# Reviewing a minibinder interface on ribosomal silencing factor RsfS

The site on ribosomal silencing factor RsfS from Clostridium sp. 'deep sea' poses a mixed chemical problem. Aromatic and aliphatic side chains, spread over strands, helices and loops, lie among acidic, basic and hydroxyl groups. A binder has to cover the nonpolar surface while leaving the polar groups with either water or a suitable partner.

Target sequence: MLQIKERALKAIEYAQEKKANRPVLMDLRKLTAMTDYFVILSATNTKQVEAIAEHISKSFKDNDELLATTIERDKECNWILLDYADFIVHVFNDKARDYYDLERLWSDAEITEVL

Starting minibinder, 70 residues: QPTAEELFKGRPGLPYRPLKKVMASAVEYLMREAGNDSEALYEELLDEALREIAKGKKPDEAYKIVAKRL

Predicted structure:
Amino acid sequence: MLQIKERALKAIEYAQEKKANRPVLMDLRKLTAMTDYFVILSATNTKQVEAIAEHISKSFKDNDELLATTIERDKECNWILLDYADFIVHVFNDKARDYYDLERLWSDAEITEVL
Amino acid sequence: QPTAEELFKGRPGLPYRPLKKVMASAVEYLMREAGNDSEALYEELLDEALREIAKGKKPDEAYKIVAKRL
């Protein structure tokens, strides 16, 4: 549990190295059995979305020997999902983040803003 | 009647795979809260939620629609 939360927070650290916007950690442990945490963050444009997602993936691989089980994306990279099983990282374009509003979907989740 | 995935093919800017993964988690939660372990009902509600999103609903709106069936 602490190991999983620490890995999810490390995803935020990697994202911040590429100047990701508004990273948050959502605790889903009391809500769904499918994952423990969502990490949600965004960027101003889709090129930066792709760069952030690539940096997170490469940093976990190189530094932590951790590979995503799946990576899902739309064609234009408005939303890239990195599935690490015990936590899921969502990298959005800012407008897509506001539109899909996963934070509202999981309004019962405990949310931590990471500055 | 077209499948949810076929409806998404008509909406090329709509990210089917990420939305399916997110909605799968949300519908799993609803089923657990209702005490219902029916795989058939789970698949039916997930399909309905995805169909609603394909029609223009946001994830939280689609979630509320399928939640009413439980």

All structures and all effects on binding described here are computational estimates, not measurements. Each variant is made from, and compared with, the working design, meaning the best design up to that point. Mutations always belong to the binder.

## 1. A24I and P59R

Together, A24I and P59R yield a binder predicted to grip the target far less firmly than the starting design. Originally, A24 in binder helix 2 rests against target M34, and P59 in helix 4 against target Y100. The variant has no reliable bound arrangement, so its contacts cannot be read. Both mutations add bulk at a contact, but this pair alone cannot show which is responsible. Neither is kept.

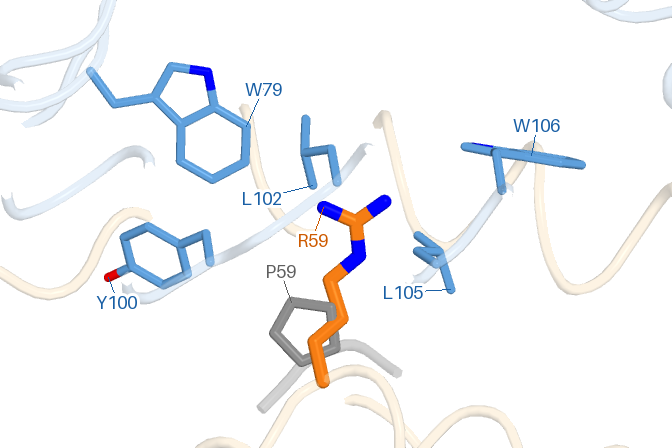
P59R, with the variant laid onto the earlier design's pose, showing the old side chain in gray, the new one in orange and target W79, Y100, L102, L105 and W106 in blue. Only one of the repeated predictions is pictured each time, with dashes for its possible hydrogen bonds; the text counts only contacts that most of the models share.

## 2. M23L

Predicted binding to the target is impaired under M23L. The methionine in binder helix 2 only grazes target L105, while leucine makes no lasting contact, and binder E28 also comes away from target M34. The branched side chain may fit less easily than flexible methionine, though such a marginal contact explains little. The working design retains M23.

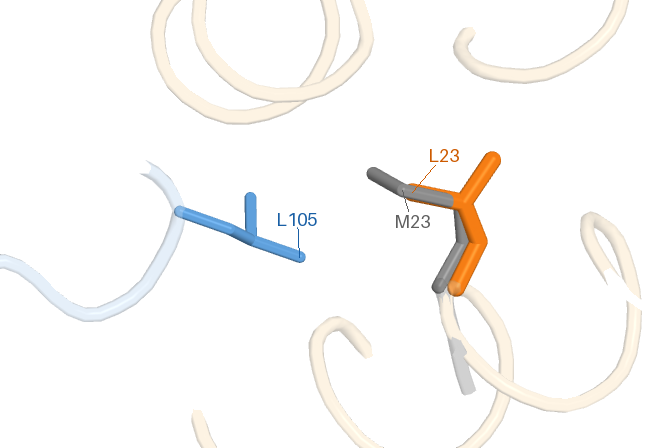
M23L beside target L105.

## 3. P59R

P59R alone makes modelled binding far weaker. Proline lays its compact ring against target Y100, whereas the arginine variant cannot be placed on the target with confidence. A long, charged side chain probably suits this nonpolar contact poorly. P59R is dropped, and it is sufficient to account for the loss in variant 1, leaving the effect of A24I unknown.

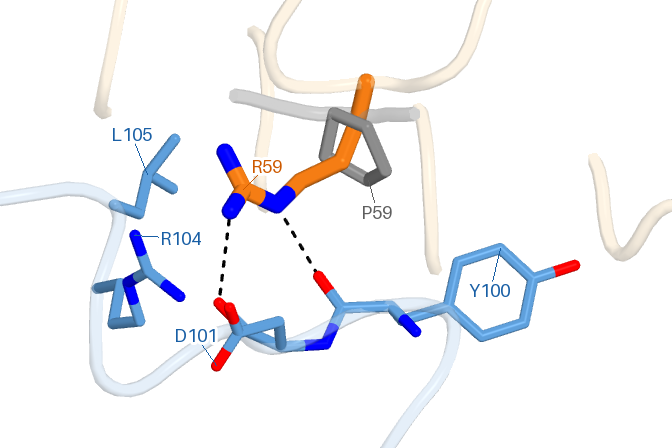
P59R with target Y100, D101, R104 and L105.

## 4. P15H

P15H yields a binder expected to hold the target about as firmly as the working design. P15, in a binder loop, touches target D74, W79 and Y100. Histidine keeps those contacts and adds hydrogen bonds to D74 and Y100. The binder backbone at positions 13 and 15 also bonds to target Y100, and binder V22 reaches target F38.

The new hydrogen bonds may only repay the cost of taking polar groups out of water. With no clear gain, P15 stays.

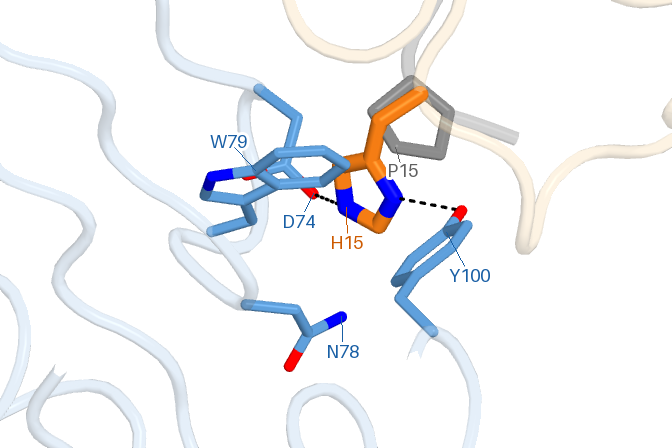
P15H with target D74, N78, W79 and Y100.

## 5. L14E and L19N

Computed binding is severely impaired under L14E and L19N. Binder loop residue L14 only brushes target Y100, while L19 in helix 2 lies against both W79 and Y100 of the target. No dependable complex emerges once both leucines become polar. Lost hydrophobic cover over the aromatic rings is a plausible cause, although the two effects are not separated. Both leucines remain.

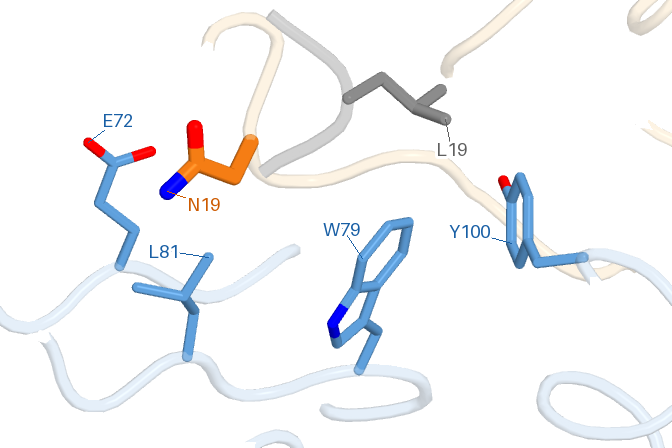
L19N with target E72, W79, L81 and Y100.

## 6. P18I

P18I makes essentially no difference to predicted binding. P18 in binder helix 2 contacts target E72, W79 and L81, and isoleucine keeps these while reaching target R73. Meanwhile, binder P15 loses target Y100 and binder V22 loses target L102. The position appears to accept another nonpolar side chain, with the local gain perhaps offset by the losses nearby. The working design keeps P18.

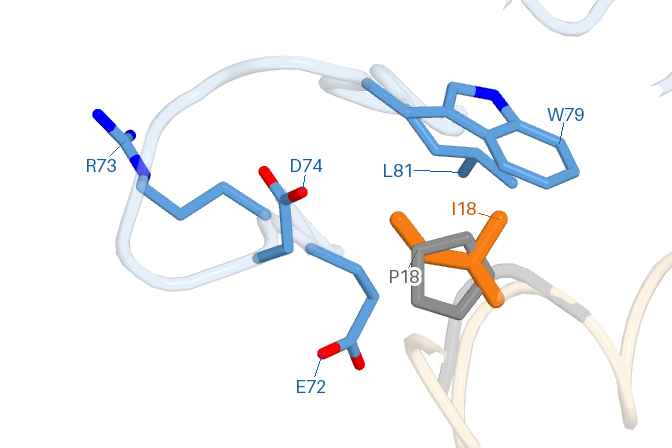
P18I with target E72, R73, D74, W79 and L81.

## 7. E28Y

E28Y yields a binder modelled to grip less firmly than the working design. E28 in binder helix 2 forms hydrogen bonds to target T32 and the backbone of target A33, and leans on target M34. Tyrosine retains only the M34 contact, and binder S25 parts from that methionine. The carboxylate seems to secure this target loop in a way that a bulky phenol cannot, and E28 is retained.

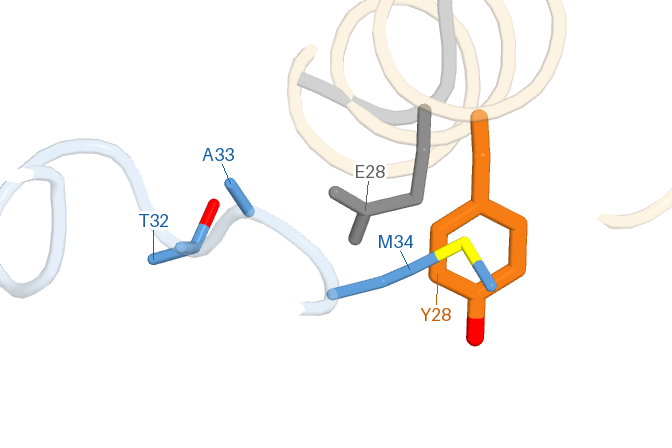
E28Y with target T32, A33 and M34.

## 8. L14K and L19Y

Under L14K and L19Y, predicted binding is greatly impaired. The variant finds no trustworthy placement to compare with the contacts of binder L19 on target W79 and Y100, or the light touch of binder L14 on Y100. Tyrosine may be too large or rigid for the space leucine fills, but the added charge at position 14 could contribute. Neither mutation is carried forward.

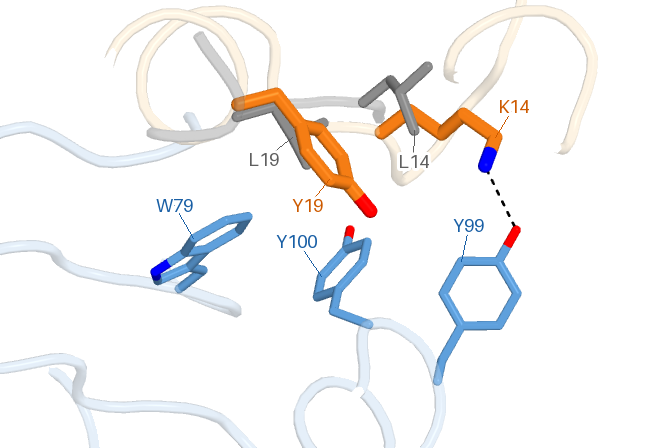
L19Y and L14K with target W79, Y99 and Y100.

## 9. K21G and E28F

K21G with E28F makes computed binding much weaker. In the working design, K21 in binder helix 2 forms a salt bridge with target D83, donates a hydrogen bond to target T70 and lies along target L81. Binder E28 holds the target loop at T32 and A33.

Neither replacement can make those polar side-chain interactions, and glycine also tends to destabilize helices. The bound geometry is too uncertain to inspect, and the loss cannot be divided between the mutations. Both are discarded.

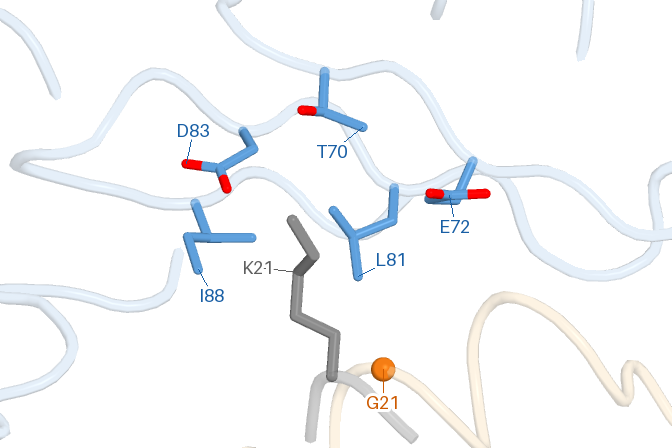
K21G with target T70, E72, L81, D83 and I88.

## 10. P59A

P59A gives a binder with a weaker predicted hold than the working design. Where proline sits against target Y100, alanine only skims Y100 and L105 of the target. Elsewhere, binder L14 meets target Y99, the binder backbone at P15 bonds to target Y100, and binder Y29 bonds to the backbone of target L31. However, binder R17 leaves target E72, and binder E28 loses its hydrogen bonds to target T32 and A33.

Since both a smaller and a larger residue fare worse, proline's particular shape or backbone restraint probably matters. P59 stays.

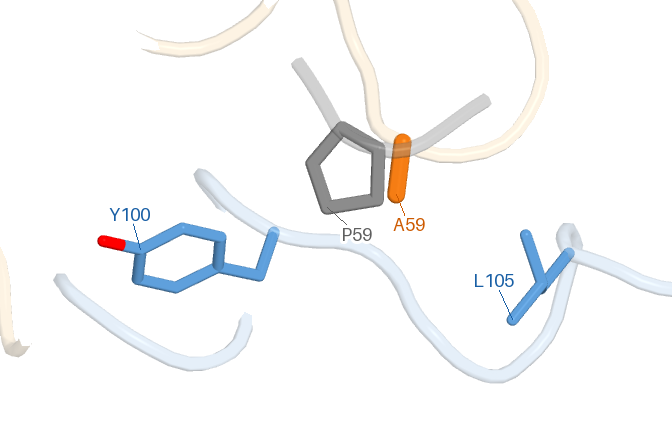
P59A with target Y100 and L105.

## 11. L19A

Modelled binding is impaired under L19A. Alanine still touches target Y100 but no longer reaches target W79 as leucine does. Farther along helix 2, binder K21 gains contact with target M34, while binder E28 lets go of target T32, A33 and M34. Leucine's reach across both aromatic rings may help seat the whole helix, and it remains in the working design.

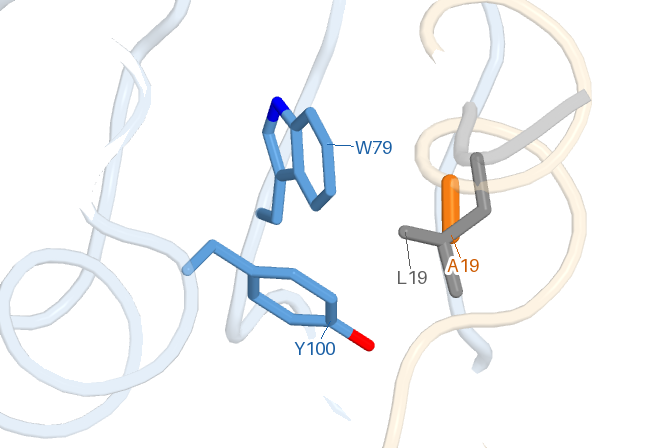
L19A with target W79 and Y100.

## 12. L19K

L19K makes predicted binding weaker. Lysine gives up leucine's contact with target Y100, lies against target E72, W79 and L81, and forms hydrogen bonds to the backbones of E72 and W79. The binder shifts: its P15 trades target D74, W79 and Y100 for Y99, and its Y16 meets target N78 and K95. Satisfying the charged amine apparently comes at the expense of the original aromatic packing. The mutation is not kept.

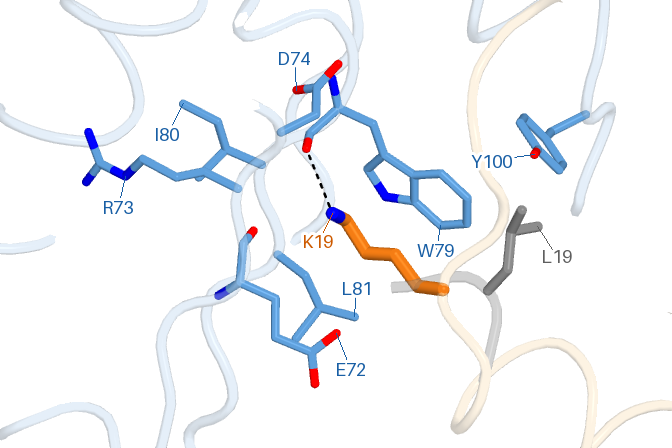
L19K with target E72, R73, D74, W79, I80, L81 and Y100.

## 13. P15K

P15K yields a binder expected to grip less firmly than the working design. Lysine stays in contact with target D74, without a salt bridge, and loses proline's contacts with target W79 and Y100. A backbone hydrogen bond from binder G13 to target Y100 and a contact between binder K21 and target E72 do not compensate. Taken with P15H, this suggests that position 15 benefits from a compact ring against the aromatic pair. Proline remains.

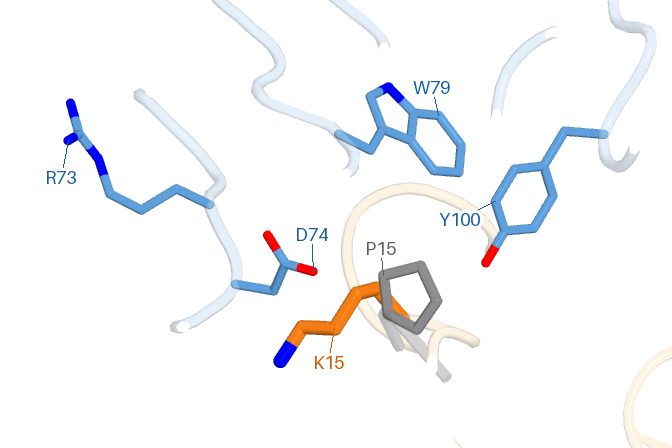
P15K with target R73, D74, W79 and Y100.

## 14. L19S

Computed binding is sharply impaired under L19S. With serine replacing the leucine that spans target W79 and Y100, no convincing bound structure is found. Serine is both short and polar, which may explain why it costs more than nonpolar alanine or lysine with its long hydrocarbon stem. A need for a well-fitted aliphatic group also agrees with the paired variants containing asparagine and tyrosine. L19 is retained.

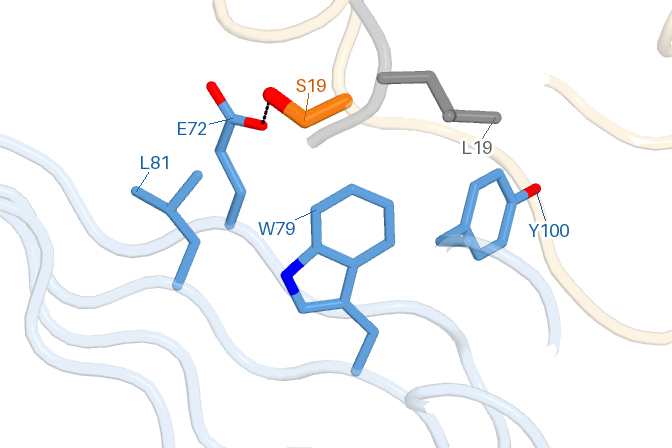
L19S with target E72, W79, L81 and Y100.

## 15. S25P and D60E

S25P with D60E makes predicted binding far stronger. In binder helix 2, S25 touches only target M34, whereas proline contacts target T32, M34 and W106. In helix 4, E60 preserves the salt bridge that D60 makes with target R104 and also reaches target L105. Binder K21 now meets target E72, binder M23 settles against target L105 and binder Y29 forms a hydrogen bond to target D108, while binder P18 loses target L81.

Proline often disrupts a helix, but here its nonpolar ring may fill space between the target's methionine and tryptophan. Glutamate's extra methylene plausibly adds reach without sacrificing charge. Neither mutation is tested alone, so the gain belongs to the pair, and both enter the working design.

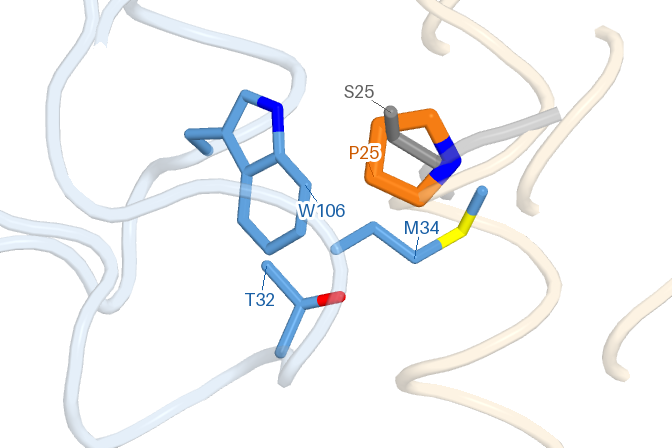
S25P with target T32, M34 and W106.

## 16. R32N

R32N yields a binder modelled to grip about as firmly as the updated working design. R32 in binder helix 2 donates a hydrogen bond to the backbone of target L31, while the shorter asparagine has no persistent target partner. Binder Y42 gains contact with target M34 as binder A24 loses it. The arginine's hydrogen bond may be worth little, or the rearrangement may offset its loss. R32 stays.

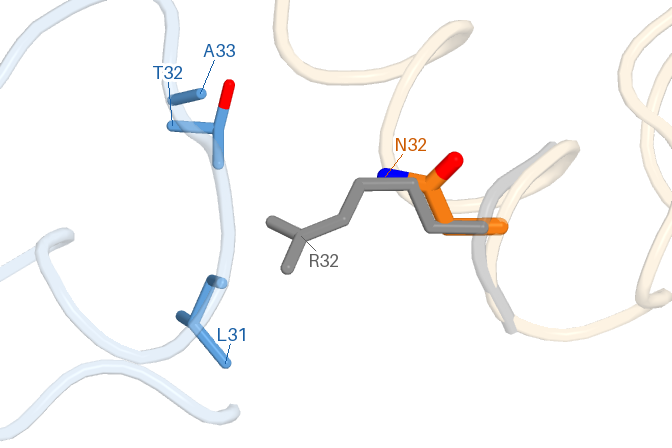
R32N with target L31, T32 and A33.

## 17. Y29A

Predicted binding is improved under Y29A. Tyrosine in binder helix 2 contacts target L31 and W106 and forms a hydrogen bond to target D108. Alanine keeps only the W106 contact, and binder R32 comes to rest on target T32. The contacts alone do not explain the gain, though removing a bulky ring may let the helix sit more comfortably against the target loops. Y29A joins the working design.

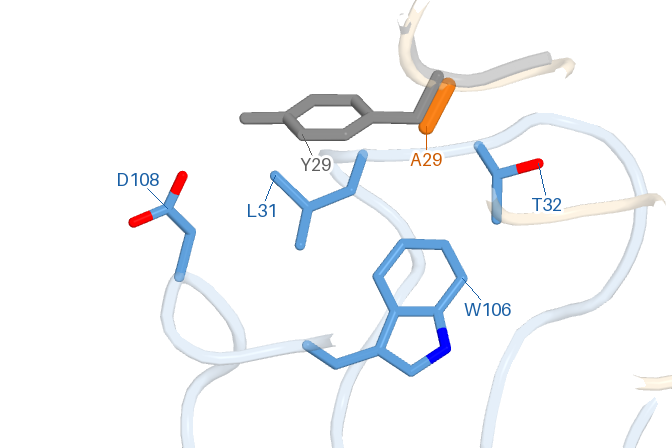
Y29A with target L31, T32, W106 and D108.

## The resulting design

The best design overall carries S25P, Y29A and D60E. It is predicted to bind far better than the starting design, and its interface is modelled with confidence.

Final sequence: QPTAEELFKGRPGLPYRPLKKVMAPAVEALMREAGNDSEALYEELLDEALREIAKGKKPEEAYKIVAKRL

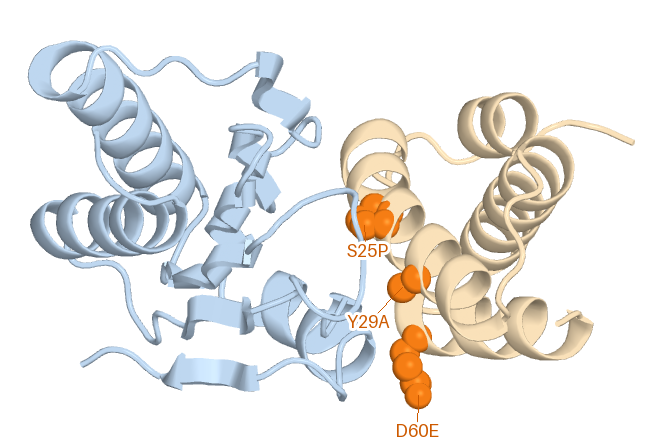
The whole final complex, with the target in pale blue, the binder in pale orange and the side chains that differ from the start as orange spheres.

## What this target wants from a binder

The predictions favor closely fitted nonpolar side chains over target W79 and Y100. Binder L19 spans both rings, and leucine is preferred to every replacement tried. Binder position 59 favors proline, position 15 accepts proline or histidine, and position 18 accepts proline or isoleucine.

Around target M34, L105 and W106, the favored design presents compact residues from helix 2: A24, P25, A26 and A29. Of these, only A29 has a benefit shown in isolation. The support for P25 is shared with binder E60, which lies against target R104 and L105 in the final model, although its salt bridge is no longer seen there.

The models also retain polar anchors, with binder E28 bonding to target T32 and A33, and binder K21 to target T70 and D83. The case for glutamate is more direct, because K21 is changed only as part of a pair.

The predictions argue against shortened or polar residues at binder position 19, lysine at 15, arginine or alanine at 59, leucine at 23 and an aromatic ring in place of E28. They favor keeping the target's aromatic surface snugly covered over adding bulk or hydrogen bonds for their own sake.